Engineer: The target is the N-terminal Rossmann domain of a KARI-type protein from Bacillales, and the binder is a nanobody, numbered sequentially along its chain.

Target: MYQAEQLHIPDYLHGKTIAILGYSDEGKEYAQLLREHQISVVIGLRPVDDVWAEAEGDGFDVRTLWEAVESASIIQVW

Starting binder: QVQLQESGGGLVQPGGSLRLSCAASGLTSSNYVNGWFRQAPGKEREFVAMIPSIGDITDYADSVKGRFTISRDNGKNTVYLQMDSLKPEDTAVYYCAAIPLTEYGGLYIPEEKSWGQGTQVTVSS

The two are predicted to dock like this:
Amino acid sequence: MYQAEQLHIPDYLHGKTIAILGYSDEGKEYAQLLREHQISVVIGLRPVDDVWAEAEGDGFDVRTLWEAVESASIIQVW
Amino acid sequence: QVQLQESGGGLVQPGGSLRLSCAASGLTSSNYVNGWFRQAPGKEREFVAMIPSIGDITDYADSVKGRFTISRDNGKNTVYLQMDSLKPEDTAVYYCAAIPLTEYGGLYIPEEKSWGQGTQVTVSS
């Protein structure tokens, strides 16, 4: 598991909105890294997904899958 | 560049069923996200259902869960919306949408969304 302050964020992500579809352990880590580097992140989930409340509790902007895709410049699936 | 054409709309009694089709042509990508939206007179266009080409997942608006089913025919580039147990409040113009996804190094870059011209669904006794 990476420490957020020790990872390089590619330059092309700055100024972009990144949608992360899913909220796996790897997805959480990457989302937190992006946020800590002040990159805009949205988490895309189905409303029935158990992890929706968890992602909101972690302070992320959580949207439905369609909304996340529409708001993003780049999409990652975890 | 992607062209979408809906079909299957019509007049149906409450409790009835319709199956909408969305045929796609001019596809520029092997990955995309498809959706169905609807717009009643005087209302904003609202989300109904979506199915991405990646993953085995679908999502629905709460108002249609359990009654509507979105599906895809991979061999024909056609997306369907099966609408069962129709109610007068389902009356709307139904639009299909597609967002092509360009894959680059494990990332997906969404392209410009395309809309069909719409098909009218009227649920009335």

What does the site look like?

Analyst: All structures and binding outcomes here are predicted from models, not measured. The target's helical L65, W66 and V69 meet binder residues including V33, F37, F47, M50 and I99, while CDR3 lies along the target's I74–V77 strand.

Engineer: The first candidate is L101R with K113L. The binder's L101 grazes the target's I75, and K113 forms a salt bridge with E70. Is the predicted effect enhancing, neutral or detrimental?

Analyst: Strongly detrimental. No reliable pose emerges, so there are no new contacts to read. Arginine beside a nonpolar residue may be costly, as may losing the salt bridge.

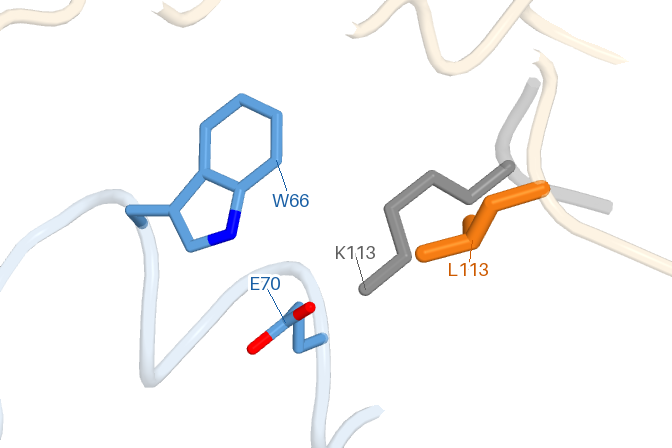
K113L on the earlier pose near the target's W66 and E70, with the old side chain gray, the new one orange and target residues blue. These views use one predicted model apiece and draw its polar contacts as dashes; the text follows the consensus of the predictions, so the two can differ.

Engineer: What do T58R and Y108E do to the complex's predicted strength? The binder's T58 brushes R46, while Y108 rests on I75 and V77 and hydrogen-bonds to I75, backbone to backbone.

Analyst: They weaken it, leaving the pose uncertain. Glutamate probably suits that greasy strand poorly, and arginine could repel the target's R46.

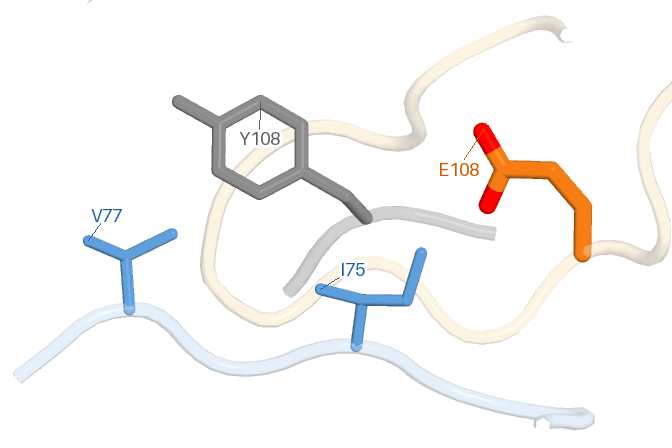
Y108E on the earlier pose, with the target's I75 and V77.

Engineer: Tell me whether Y104R with L107F gains or loses predicted affinity. The binder's Y104 has no lasting contact, and L107 touches Y12, I74 and Q76.

Analyst: It gains, and becomes the current lead. R104 lies against Y12, and F107 adds P10, L13 and Y30 to leucine's partners, although Y108 leaves V77. The ring plausibly fills a hydrophobic pocket better, but either swap could contribute.

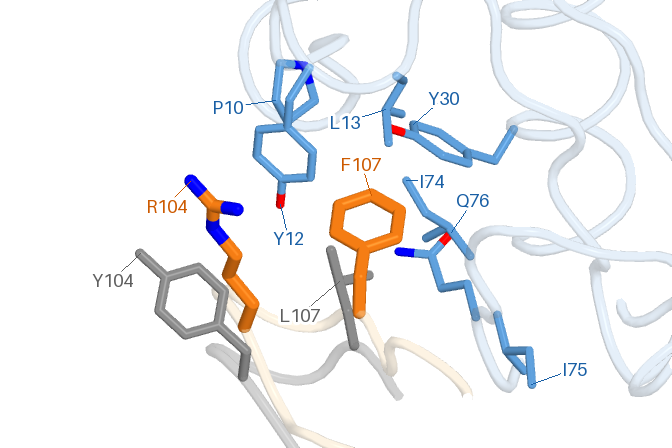
L107F and Y104R among the target's P10, Y12, L13, Y30, I74 and Q76.

Engineer: How would you classify Y108R alone? In the current lead, the binder's Y108 holds just its backbone bond to I75.

Analyst: Strongly detrimental to predicted affinity. The backbone bond survives, so the contacts don't explain it. Charge may be unwelcome beside this strand, which would also fit Y108E.

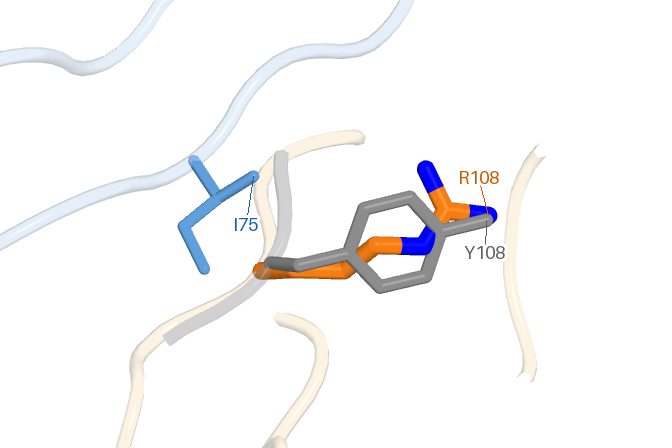
Y108R beside the target's I75.

Engineer: What do L101Q and F107L do to modelled binding? The binder's L101 skims I75, and F107 fills the pocket around L13 and Y30.

Analyst: They weaken it greatly, and no dependable pose remains. A smaller pocket residue and a polar group near I75 may both reduce nonpolar burial.

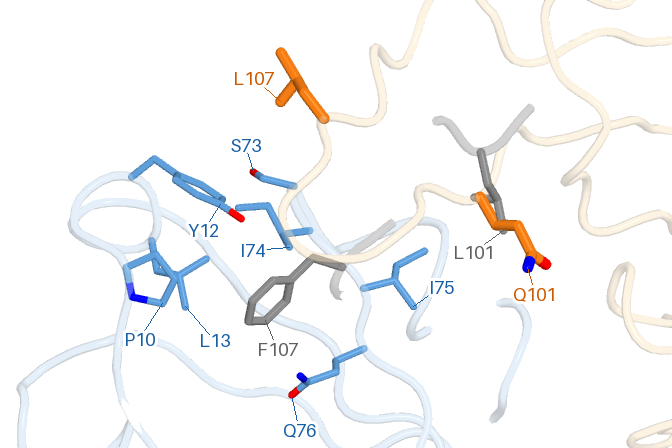
F107L and L101Q on the earlier pose, near the target's Y12, L13, I74 and I75.

Engineer: Does F107L gain or lose when paired with D59E? The binder's D59 sits against R46, and F107 is in its pocket.

Analyst: It loses predicted affinity. E59 moves to T64 and L65, hydrogen-bonding to the backbone of L65 and W66, while L107 gives up P10, L13 and Y30. The emptier pocket is a likely cause, though leaving R46 may matter too.

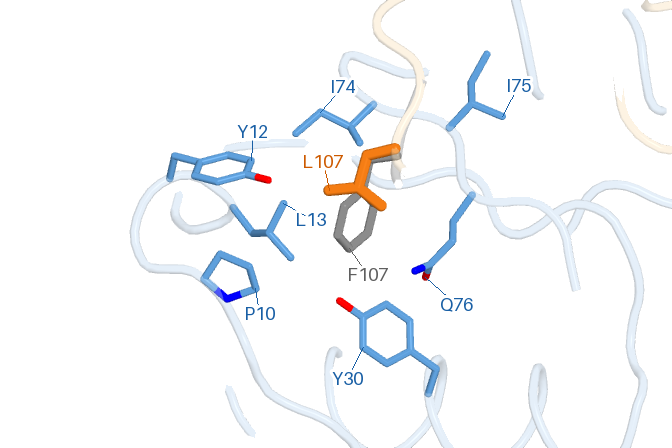
F107L amid the target's P10, Y12, L13, Y30, I74 and Q76.

Engineer: The binder's P110 touches S73 and I75. Is P110V enhancing, neutral or detrimental?

Analyst: Enhancing, by prediction, so it joins the current lead. V110 nestles against V69, A72, S73 and I74 and makes a backbone hydrogen bond with S73, while L101 and Y108 settle onto I75. Proline lacks the amide hydrogen that valine offers, so the swap probably extends the strand pairing while adding nonpolar contact.

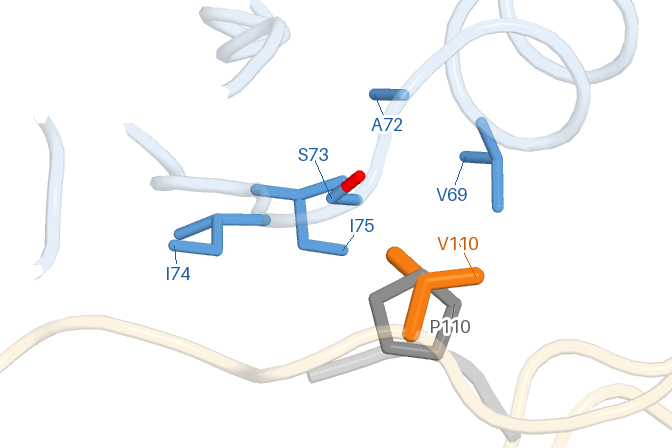
P110V with the target's V69, A72, S73, I74 and I75.

Engineer: What do I57D and F107Y do to the complex? The binder's I57 leans on R46 and L65, and F107 on P10, L13, Y30, I74 and Q76.

Analyst: They are predicted to weaken it. Y107 keeps those partners and hydrogen-bonds to Y30, but D57 loses L65 and comes near the target's D49. Repulsion between the acids could be responsible, or the cost of burying a hydroxyl.

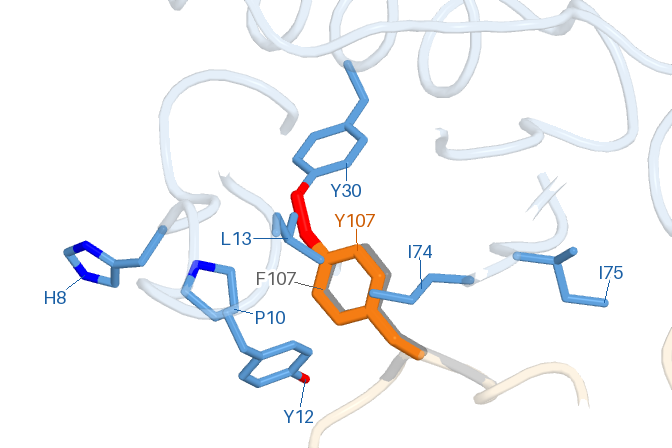
F107Y near the target's P10, L13, Y30 and I74.

Engineer: Tell me whether R104V with V110P gains or loses. The binder's R104 lies on Y12 and bonds to it through its backbone, and V110 pairs with S73.

Analyst: It loses predicted affinity. V104 keeps the bond but not the packing. P110 forfeits the S73 bond along with V69, A72 and I74, and L101 and Y108 lift off I75, though F107 regains Y12. This largely undoes valine's contacts at 110, which probably explains much of the loss.

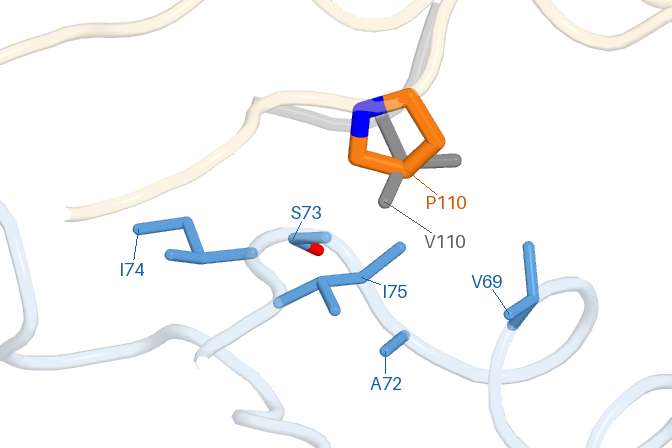
V110P with the target's V69, A72, S73, I74 and I75.

Engineer: Classify V33R, I99L, G105S and Y108S together. The binder's V33 and I99 cover W66 and V69, G105 grazes Y12, and Y108 rests on and bonds to I75.

Analyst: Strongly detrimental in the prediction, with no trustworthy pose. Arginine in the hydrophobic patch and the missing ring at 108 are both suspects, but neither is isolated.

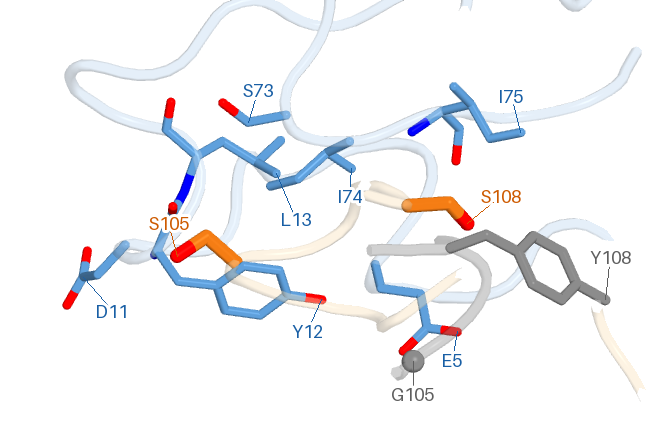
Y108S and G105S on the earlier pose, near the target's Y12 and I75.

Engineer: What do L101I, F107P, Y108F and V110F do to predicted strength? The binder's L101 and Y108 touch I75, F107 holds the pocket, and V110 pairs with S73.

Analyst: They weaken it sharply, and the pose shifts. F108 takes over the pocket, P107 only brushes Q76, and F110 moves to Y12, K16 and I74. I101 stays on I75 and T102 bonds along the strand, but V33 and A97 leave W66, and V33 also leaves V69. The new strand register apparently fails to repay the lost grip on the helix.

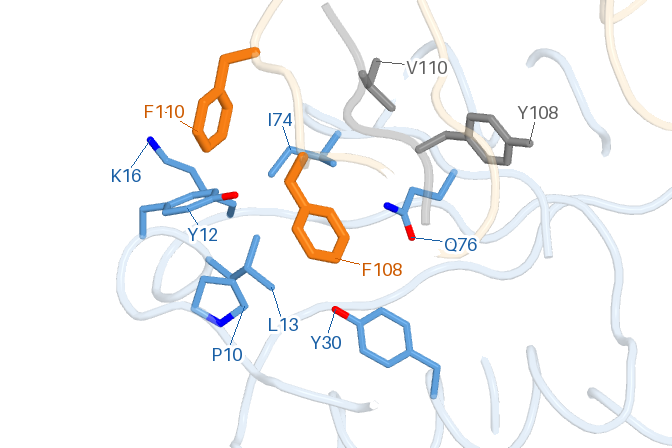
Y108F and V110F with the old binder laid onto the new pose, near the target's Y12, L13, K16, Y30 and I74.

Engineer: Does a candidate with D59A, I99V, R104I and V110N gain or lose? The binder's D59 touches R46, I99 spans W66 and V69, R104 lies on Y12, and V110 sits among V69, A72, S73 and I74.

Analyst: It loses a great deal of predicted affinity. A59 and I104 keep the old partners, but V99 no longer reaches V69. N110 retains the S73 bond, touches I75 instead of I74, and hydrogen-bonds to the backbone of V69 and A72. Polar bonds may be a poor substitute for nonpolar cover around V69.

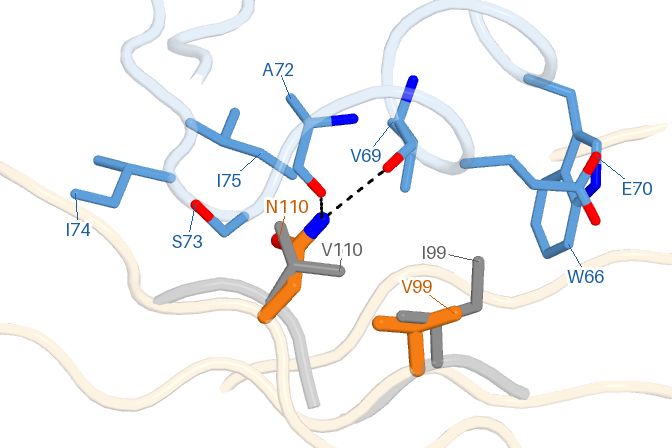
V110N and I99V near the target's W66, V69, A72, S73 and I75.

Engineer: Are G55N and G106P enhancing, neutral or detrimental? The binder's G55 skims V77, and G106 skims Q76.

Analyst: Neutral in the prediction, so the current lead stands. Both contacts stay faint, while F107 picks up Y12 and I57 lets go of L65. These positions seem peripheral enough to tolerate the swaps.

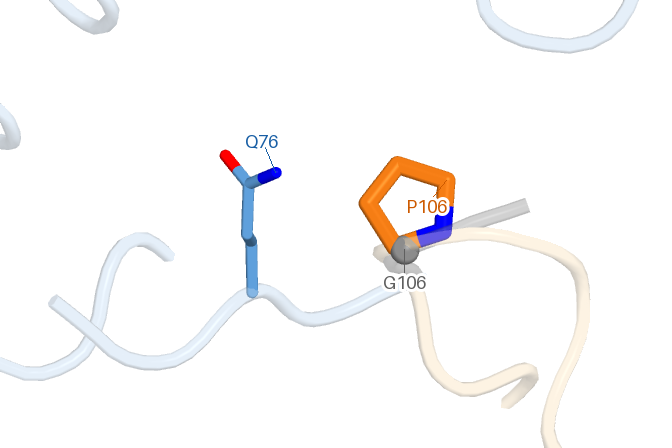
G106P beside the target's Q76.

Engineer: What do S29T, P52I, G55N and K113E do to the complex? The binder's S29 and P52 have no stable contacts, G55 grazes V77, and K113 makes the E70 salt bridge.

Analyst: They are predicted to strengthen it, and all carry forward. T29 stays clear of the target, I52 brushes L21, and N55 rests on V77. E113 puts a like charge near E70, which should be unfavorable, so the salt bridge appears dispensable here. A closer CDR2 fit might outweigh it, but no single swap can take the credit.

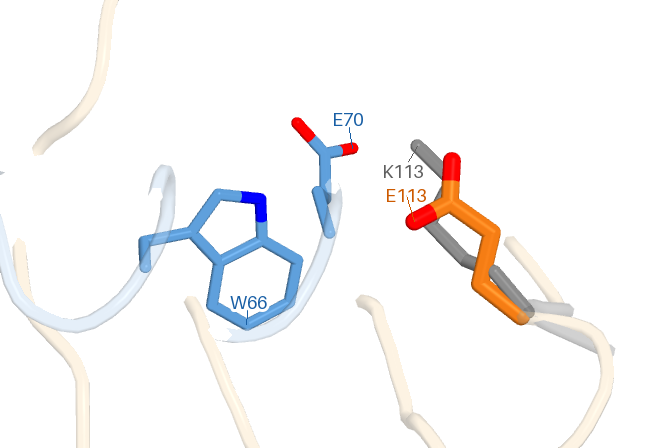
K113E near the target's W66 and E70.

Engineer: Tell me whether N31D with N34D gains or loses. The binder's N31 has no regular partner, and N34 just reaches W66.

Analyst: Neither; predicted affinity is about unchanged, and the current lead stays. D31 remains free and D34 still only grazes W66, so the charges probably sit too far out to matter.

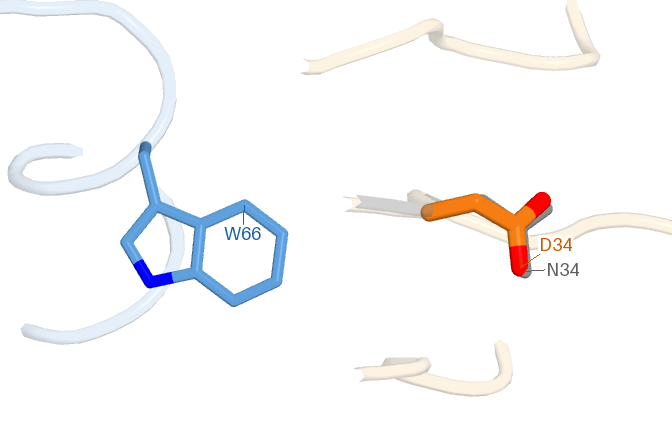
N34D beside the target's W66.

Engineer: How do you classify L101F with E113H? The binder's L101 lies on I75, and E113 is close to E70.

Analyst: Strongly detrimental to predicted affinity. F101 still touches I75 and H113 rests against E70, but V110 loses V69. The bulkier ring may displace CDR3, though these modest contact changes hardly explain so large a drop.

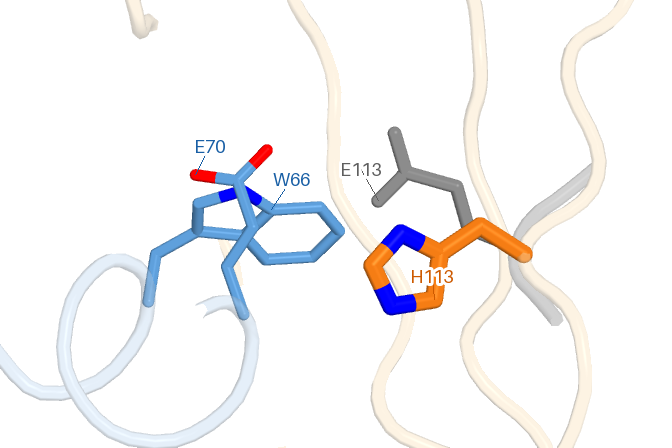
E113H near the target's W66 and E70.

Engineer: Which design is best overall?

Analyst: The one carrying S29T, P52I, G55N, Y104R, L107F, P110V and K113E. Its predicted binding is far better than the start's, with a confidently modelled interface.

Its sequence: QVQLQESGGGLVQPGGSLRLSCAASGLTTSNYVNGWFRQAPGKEREFVAMIISINDITDYADSVKGRFTISRDNGKNTVYLQMDSLKPEDTAVYYCAAIPLTERGGFYIVEEESWGQGTQVTVSS

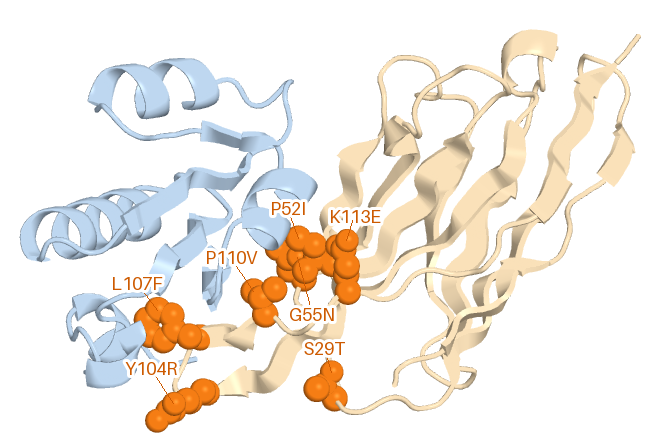
The final complex, with the target pale blue, the binder pale orange and side chains that differ from the start as orange spheres.

Engineer: So what does this target want from a binder?

Analyst: The predictions favor nonpolar cover for its L65, W66 and V69, supplied by the binder's V33, F37, F47, M50, I57, A97 and I99. Along the target's strand, they favor phenylalanine at binder position 107 for the pocket by L13 and Y30, tyrosine at 108 and leucine at 101 against I75, and a compact hydrophobic residue at 110 that can bond backbone to backbone with S73. R104 on the target's Y12 and CDR2 contact with V77 accompany gains, without being isolated.

The clearest things to avoid are arginine at 108 and proline at 110. On evidence from combined swaps, the predictions also disfavor shrinking 107, polar or bulkier residues at 101 and 110, and charge at 33 or 57. They favor preserving the hydrophobic fit and backbone pairing over keeping a salt bridge to the target's E70.